A cysteine in a loop is the most distinctive residue of this otherwise largely helical site, on an EF hand protein from Cyclophyllidea tapeworms. The binder is an 89-residue minibinder. However believable they look, all structures and binding effects here are computed, not measured.

Target: MAMKQLLLEFDSNKDGVLTLAELRQMSRDLCIPYEEFLKWTRTPWGEELTALPLDTVLECIKVFVTRQMNTKGARDLFKLADVDQSGKLSLAEIKRLLEASDYDIDDEELCAIFRRVDANRDGELDDKEFLDLVRYLIENK

Starting binder: PKFVEKIKSILKKNLSDEDYEEFEKKYDKYFKDFEESDEKEFVQTLYLFVRYFLRRLIKKYNTKKLKKLLKIIQALINAKYVLLQIKYN

Predicted complex (target, then binder):
């Protein structure tokens, strides 16, 4: 609902459809590459549409935002948690981060996951190992 | 919610009173009907709204301060989204 309200700023006649010009303006203003919309702007036989339904645009934007936030989110989380800028996170720092998010995991389970991703066994995770930890937590819970 | 208050506090400290008032008016417009049961959509919409709002200011003023502000706010929102995914997967 809220995302649709934002997109209505670009629908000048409020008819639930964005012209291709409005779509291009929205792409520039929201900083979404126009390429994200290209497959939706053509019929199966190659004709370019003159406009897209707002609900179609909304779906495209949700896919893009989800991909962007997933790609950058774990790295951004790592940087925020790495207060001393060491380039690594300890098990204790990761536990505090998860507790701050109301994520309930017991110490033995977290230690097992940490050990699985800590390839060099140094007791700390770099950004790549942290990304693997985050992926595991999302996919296996 | 505490997360939104944190975002607003940072924006209030770094924007002019006029620009912050515009942010808050548009925030209320877009998020007035938000239901708290859909926190992921809320955070995704906040991501887009903050990009939209701050990039307009960057076009107008083109300062390093605004570019840094955008990076900081985007990082906080991205991190919040990941924590929500871990919590609710």
């Amino acid at each position: 609902m809220a995302m649709k309200q934002l997109l209505l700023e670009f629908d000048s006649n409020k008819d639930g459809v964005l012209t291709l010009a409005e779509l291009r303006q929205m792409s520039r203003d929201l900083c979404i590459p126009y390429e994200e919309f290209l497959k939706w702007t053509r019929t199966p036989w190659g004709e370019e549409l003159t406009a897209l339904p707002l609900d179609t645009v909304l779906e495209c934007i949700k896919v893009f935002v989800t991909r962007q936030m997933n790609t950058k989110g774990a790295r951004d989380l790592f940087k925020l948690a790495d207060v001393d800028q060491s380039g690594k996170l300890s098990l204790a720092e990761i536990k505090r981060l998860l507790e701050a998010s109301d994520y309930d995991i017991d110490d033995e389970e977290l230690c097992a996951i940490f050990r699985r991703v800590d390839a060099n066994r140094d007791g700390e995770l770099d950004d790549k190992e942290f990304l693997d930890l985050v992926r595991y937590l999302i996919e296996n819970k | 919610p505490k997360f939104v208050e944190k975002i607003k506090s940072i924006l209030k400290k770094n924007l002019s009173d006029e620009d912050y008032e515009e942010f808050e008016k548009k925030y209320d417009k877009y998020f007035k009907d938000f239901e708290e049961s859909d926190e992921k959509e809320f955070v995704q919409t906040l991501y887009l709204f903050v990009r939209y709002f701050l990039r307009r200011l960057i076009k107008k003023y083109n300062t390093k301060k605004l570019k840094k502000l955008l990076k900081i706010i985007q990082a906080l929102i991205n991190a919040k989204y990941v924590l929500l995914q871990i919590k609710y997967n």

## Round 1: positions 49 and 51

The binder changes are p.Phe49Tyr and p.Arg51Asn. Phe49 grazes target Leu6, and Arg51 hydrogen bonds to the target backbone at Leu30 and Cys31. Predicted affinity is higher, so both are kept. Tyr49 rests against Leu6, while Asn51 retains the Leu30 bond and nestles against both residues. Closer packing may explain the gain.

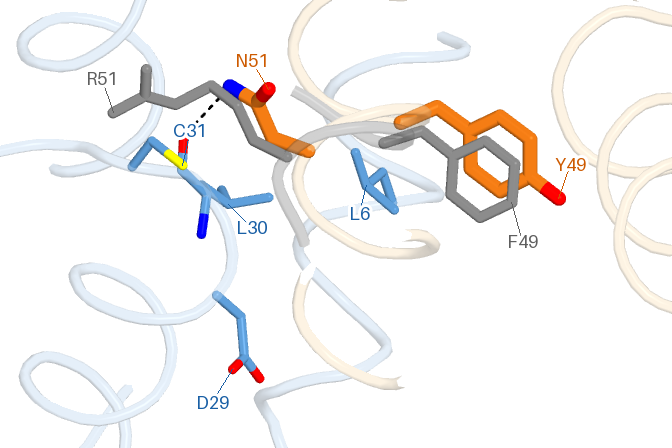
Binder p.Arg51Asn and p.Phe49Tyr (old side chains gray, new orange) beside target Leu6, Leu30 and Cys31 (blue). Here and below, any dashes link polar atoms that lie close in one sampled model; the text counts only contacts that most of the models share.

## Round 2: positions 48 and 52

Next come p.Leu48Tyr and p.Tyr52Leu. Leu48 contacts target Met3, Leu30, Ile61 and Val65; Tyr52 covers target Leu6, Glu9, Phe10 and Leu30. The variant is predicted to bind far worse. Tyr48 trades Leu30 for Ile32, and Leu52 only brushes target Asp29, probably leaving a hydrophobic patch uncovered.

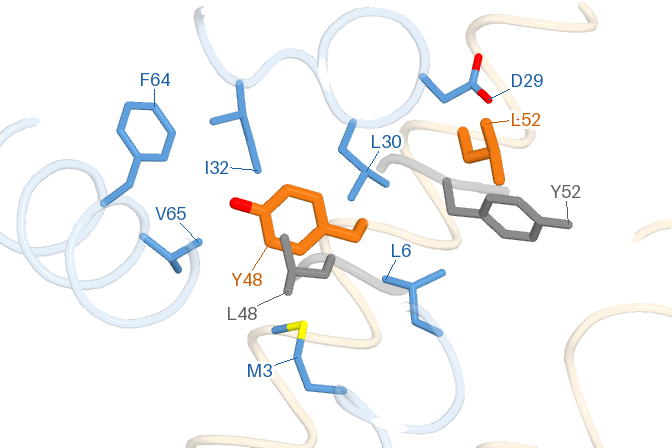
Binder p.Leu48Tyr and p.Tyr52Leu near target Met3, Leu6, Leu30 and Val65.

## Round 3: positions 83 and 89

With p.Leu83His and p.Asn89Gly, the binder replaces contacts with target Leu77 and Ser101, and a backbone hydrogen bond to target Ile138, respectively. Predicted affinity is about the same, and neither is kept. His83 adds a hydrogen bond to Ser101 while Gly89 loses Ile138, so the effects may cancel.

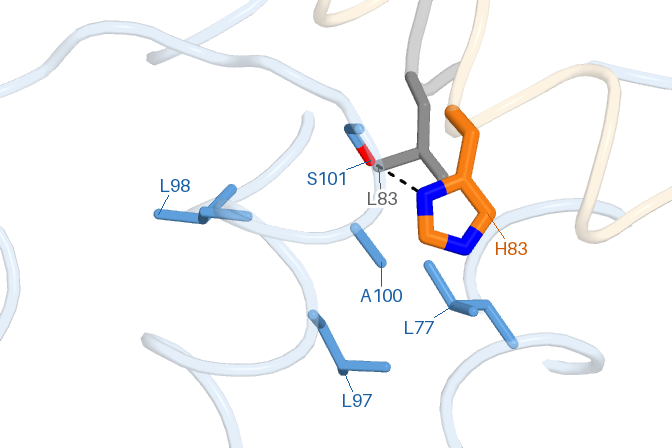
Binder p.Leu83His near target Leu77, Ala100 and Ser101.

## Round 4: positions 56 and 85

This round combines p.Arg56Tyr and p.Gln85Met. Arg56 forms a salt bridge with target Asp29; Gln85 hydrogen bonds to target Asn70 and touches Ile138. The score hardly moves, and the running best stands. Tyr56 finds no lasting partner and Met85 retains only Ile138, suggesting that neither polar link is essential.

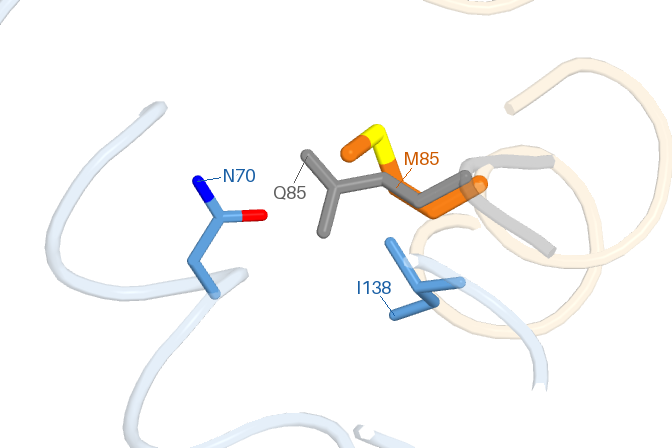
Binder p.Gln85Met beside target Asn70 and Ile138.

## Round 5: positions 44, 52, 81 and 83

The changes are p.Gln44Thr, p.Tyr52Ala, p.Tyr81His and p.Leu83His. On the target, Gln44 hydrogen bonds to Thr66, Tyr52 covers the Leu6/Phe10/Leu30 patch, Tyr81 meets Met69, and Leu83 meets Leu77 and Ser101. Together they are expected to reduce affinity sharply. His81 gains a bond to target Asn70, but Thr44 loses Thr66, Ala52 reaches only Leu30, and His83 moves to target Tyr103. The exposed patch is one plausible cause.

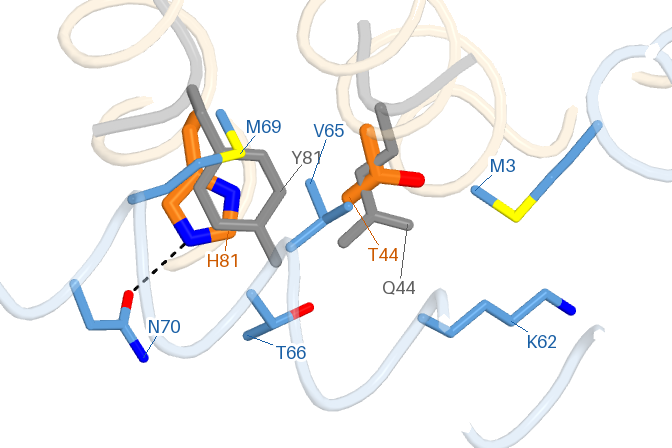
Binder p.Gln44Thr and p.Tyr81His near target Val65, Thr66, Met69 and Asn70.

## Round 6: positions 30 and 45

In p.Tyr30Leu and p.Thr45Val, the outgoing tyrosine lies along target Gln5 and Leu6 and hydrogen bonds to Glu9, while the threonine touches target Ala2 and Met3. Predicted binding is essentially level, so neither stays. Binder Leu30 shifts to Ala2, and Val45 matches threonine's contacts. Binder Tyr52 picks up a bond to Glu9, perhaps compensating.

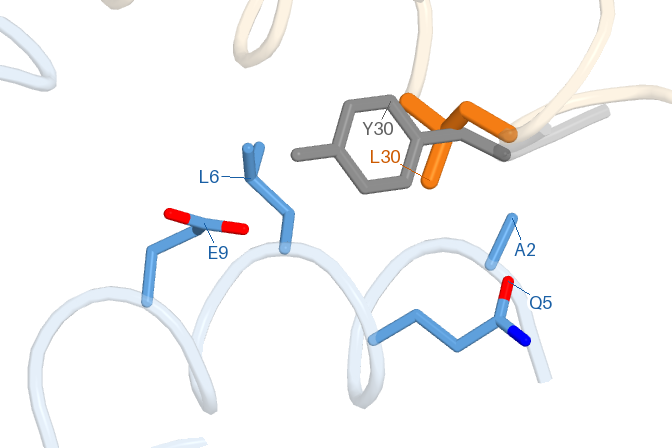
Binder p.Tyr30Leu near target Ala2, Gln5, Leu6 and Glu9.

## Round 7: positions 41, 51, 77 and 86

Here p.Glu41Lys, p.Asn51Lys, p.Ile77Glu and p.Ile86Val arrive together. Glu41 skims target Met1 and Lys62, Asn51 holds target Leu30, Ile77 skims target Met69, and Ile86 sits among target Tyr103, Val134, Leu137 and Ile138. The result is far inferior by the score. No reliable bound arrangement emerges, so contacts cannot identify the cause.

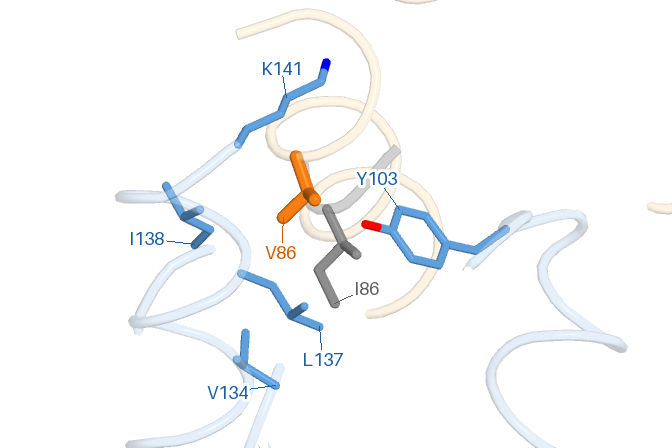
Binder p.Ile86Val near target Tyr103, Val134, Leu137 and Ile138.

## Round 8: positions 51 and 55

The pair is p.Asn51Tyr and p.Arg55Gln. Asn51 and Arg55 hydrogen bond to the target backbone at Leu30 and Arg28, respectively, and both touch Cys31. This is predicted to weaken binding greatly. The binder shifts, and neither new residue maintains target contact. Losing the hold around Cys31 probably matters.

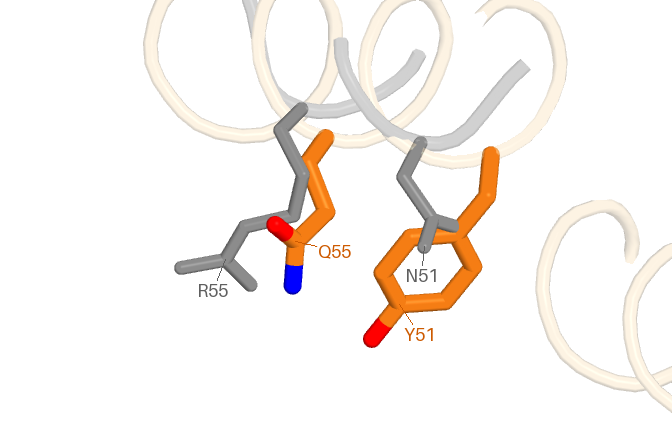
Binder p.Asn51Tyr and p.Arg55Gln, with the old binder laid onto the new pose and no target residue close enough to draw.

## Round 9: positions 44 and 52

Now p.Gln44Asp and p.Tyr52Lys replace the glutamine bonded to target Thr66 and the tyrosine over target Leu6, Phe10 and Leu30. Predicted affinity is lower. Asp44 loses the Thr66 bond. Lys52 still covers the patch and forms a salt bridge with target Glu9, but binder Arg56 loses its bridge to target Asp29. Placing charge beside hydrophobic residues may cost more than it returns.

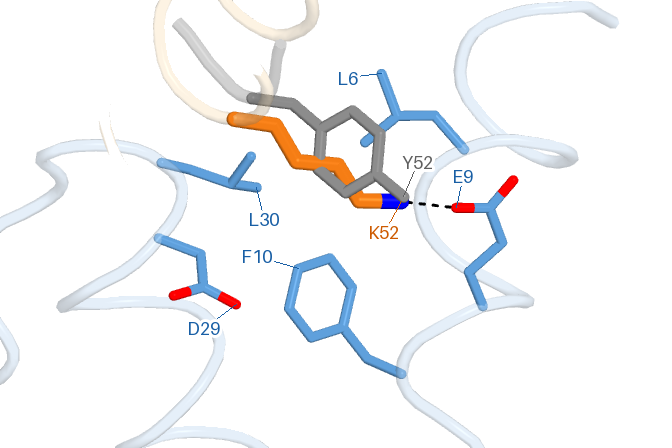
Binder p.Tyr52Lys near target Leu6, Glu9, Phe10 and Leu30.

## Round 10: positions 45 and 55

The changes are p.Thr45Met and p.Arg55Met. Thr45 touches target Ala2 and Met3; Arg55 bonds to the target's Arg28 backbone and lies against Asp29 and Cys31. The pair is expected to enhance affinity and joins the running best. Met45 extends to target Leu6, while Met55 keeps the Asp29 and Cys31 contacts without the bond. Long, flexible nonpolar chains appear to suit these surfaces, though their contributions cannot be separated.

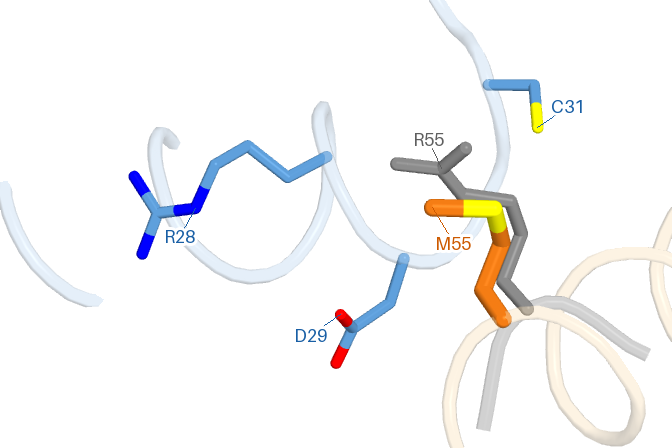
Binder p.Arg55Met beside target Arg28, Asp29 and Cys31.

## Round 11: positions 47, 75, 79 and 82

This round brings p.Tyr47Phe, p.Ala75Tyr, p.Ala79Tyr and p.Val82Tyr. Tyr47 hydrogen bonds to target Gln68, while Ala75, Ala79 and Val82 face target Asp76, Leu77 and Gly73, respectively. Predicted affinity is much lower. The complex cannot be modelled with confidence, so crowding by the new tyrosines is only a guess.

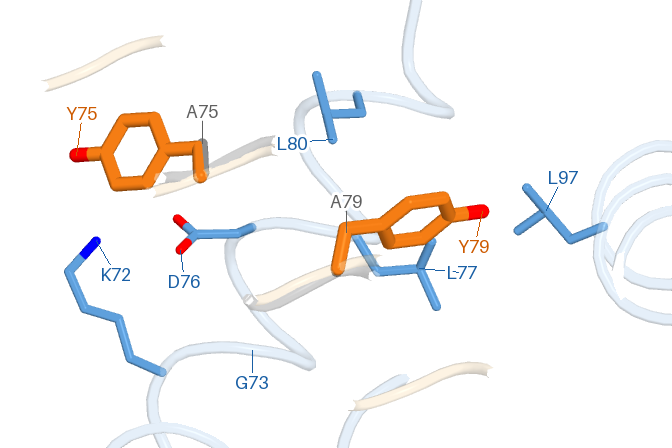
Binder p.Ala79Tyr and p.Ala75Tyr, laid onto the earlier design's pose, near target Gly73, Asp76, Leu77 and Leu80.

## Round 12: positions 34, 56, 75 and 79

The set is p.Phe34Asn, p.Arg56Lys, p.Ala75Phe and p.Ala79Asn. Phe34 touches target Ala2, Arg56 now just grazes target Asp29, and the alanines face target Asp76 and Leu77. The design is predicted to bind much worse. Asn34 and Asn79 keep their partners, Lys56 has none, and Phe75 reaches target Leu80. However, binder Leu76 loses Leu80 and binder Asn78 loses Asp76, suggesting that added bulk pries the helices apart.

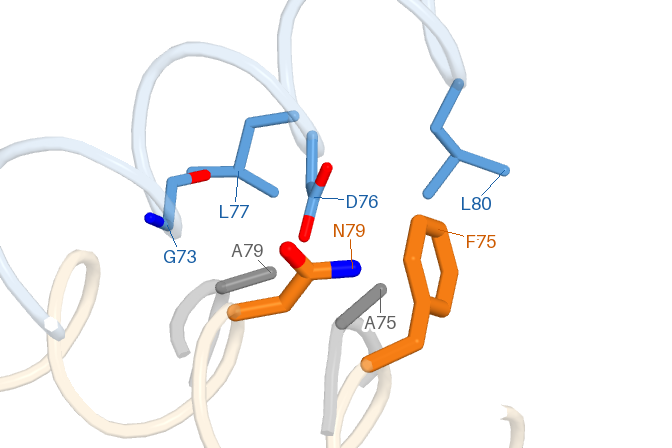
Binder p.Ala79Asn and p.Ala75Phe near target Asp76, Leu77 and Leu80.

## Round 13: positions 52, 59, 77 and 82

Next are p.Tyr52Met, p.Lys59Arg, p.Ile77Leu and p.Val82Ile. On the target, Tyr52 covers the Leu6/Phe10/Leu30 patch, Lys59 pairs with Asp29, Ile77 skims Met69, and Val82 touches Gly73. The combination is predicted to strengthen binding, and all are carried forward. Met52 preserves the patch contacts, Arg59 keeps the salt bridge despite nearby target Arg28, and binder Leu77 stays peripheral. Ile82 additionally reaches target Ala74, Leu77 and Ile138, a likely but unisolated source of the gain.

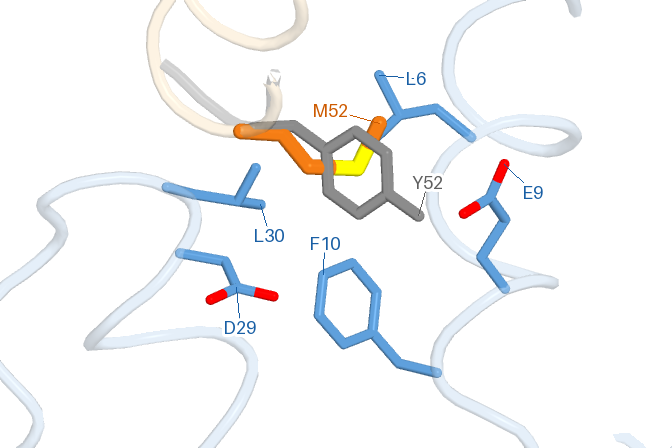
Binder p.Tyr52Met near target Leu6, Phe10, Asp29 and Leu30.

## Round 14: positions 59 and 82

With p.Arg59Lys and p.Ile82Lys, the binder replaces the arginine paired with target Asp29 and the isoleucine between target Gly73, Ala74, Leu77 and Ile138. This variant is greatly inferior by the score. Lys59 lacks the salt bridge. Lys82 bonds to the target's Asn70 backbone, but it and binder Gln85 and Asn89 all lose Ile138. Since earlier designs tolerate Lys59, charge in the hydrophobic pocket seems the likelier problem.

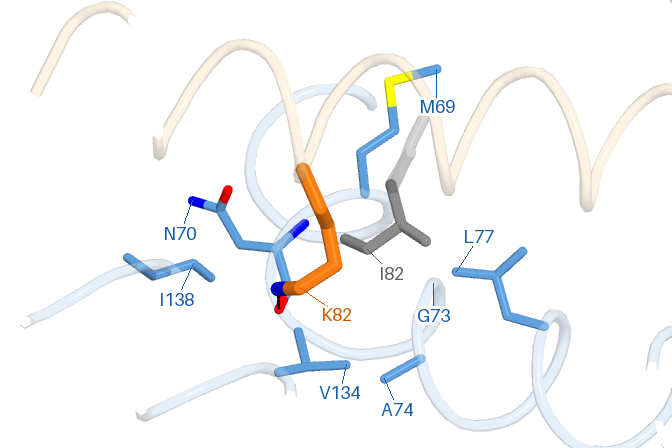
Binder p.Ile82Lys near target Asn70, Gly73, Val134 and Ile138.

## Round 15: positions 52, 59, 74 and 81

The changes are p.Met52Asn, p.Arg59Trp, p.Gln74Gly and p.Tyr81Ser. On the target, Met52 covers Leu6, Phe10 and Leu30, Arg59 pairs with Asp29, Gln74 brushes Cys31 and Asp76, and Tyr81 meets Met69. They are expected to reduce affinity severely. No trustworthy complex results, leaving the cause open, although short, polar asparagine seems ill suited to the patch.

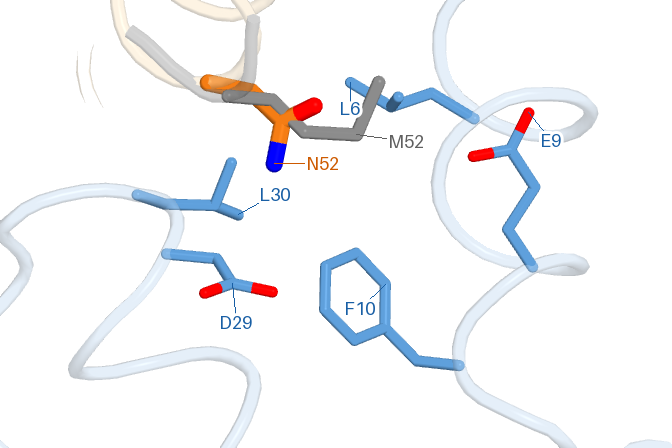
Binder p.Met52Asn near target Leu6, Phe10 and Leu30.

## Round 16: positions 26 and 30

Here p.Lys26Arg accompanies p.Tyr30Leu. Lys26 has no lasting target partner; Tyr30 touches target Gln5 and Leu6 and bonds to Glu9. Predicted affinity is effectively unchanged, and the running best remains. Binder Leu30 makes only glancing contact, but Arg26 forms a salt bridge with Glu9, possibly offsetting that loss.

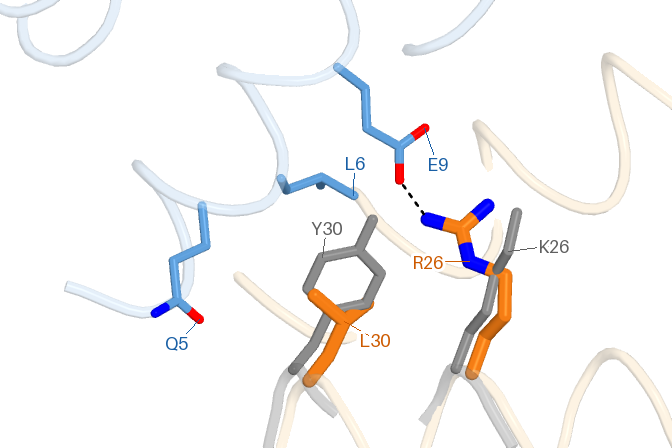
Binder p.Tyr30Leu and p.Lys26Arg near target Gln5, Leu6 and Glu9.

## The overall best

The round 13 design, which includes the changes from rounds 1 and 10, is predicted to bind far better than the start, with a confidently modelled interface.

Final binder: PKFVEKIKSILKKNLSDEDYEEFEKKYDKYFKDFEESDEKEFVQMLYLYVNMFLMRLIRKYNTKKLKKLLKIIQALLNAKYILLQIKYN

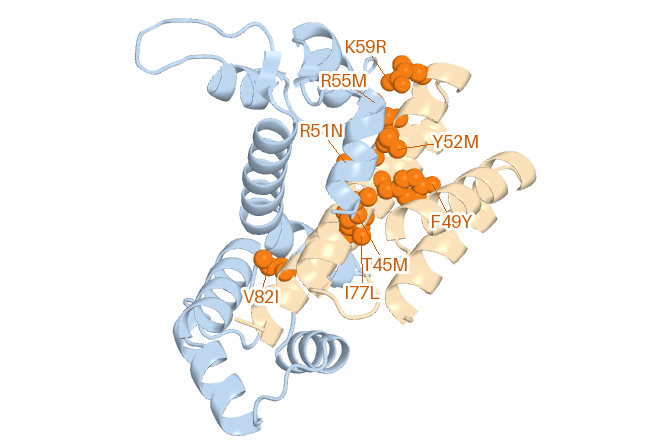
The final complex, with the target pale blue, the binder pale orange and side chains that differ from the start as orange spheres.

## What the target wants

The predictions favor nonpolar coverage of two target regions. Around target Met3, Leu6, Phe10, Leu30 and Cys31, they favor binder Met45, Leu48, Tyr49, Met55 and a long uncharged residue such as Met52, with compact Asn51 bonding to the backbone. Around target Leu77, Val134 and Ile138, they favor isoleucine at binder positions 82 and 86, with alanine at 75 and 79 where the helices meet closely.

Binder Gln44, Tyr47 and Arg59 supply polar links to target Thr66, Gln68 and Asp29, while positions 30, 56, 85 and 89 appear more forgiving. The predictions argue against shorter or charged side chains at 52, charge at 82, a large ring at 51, and bulk at 75 and 79. Every round combines changes, so these single-position preferences remain inferences.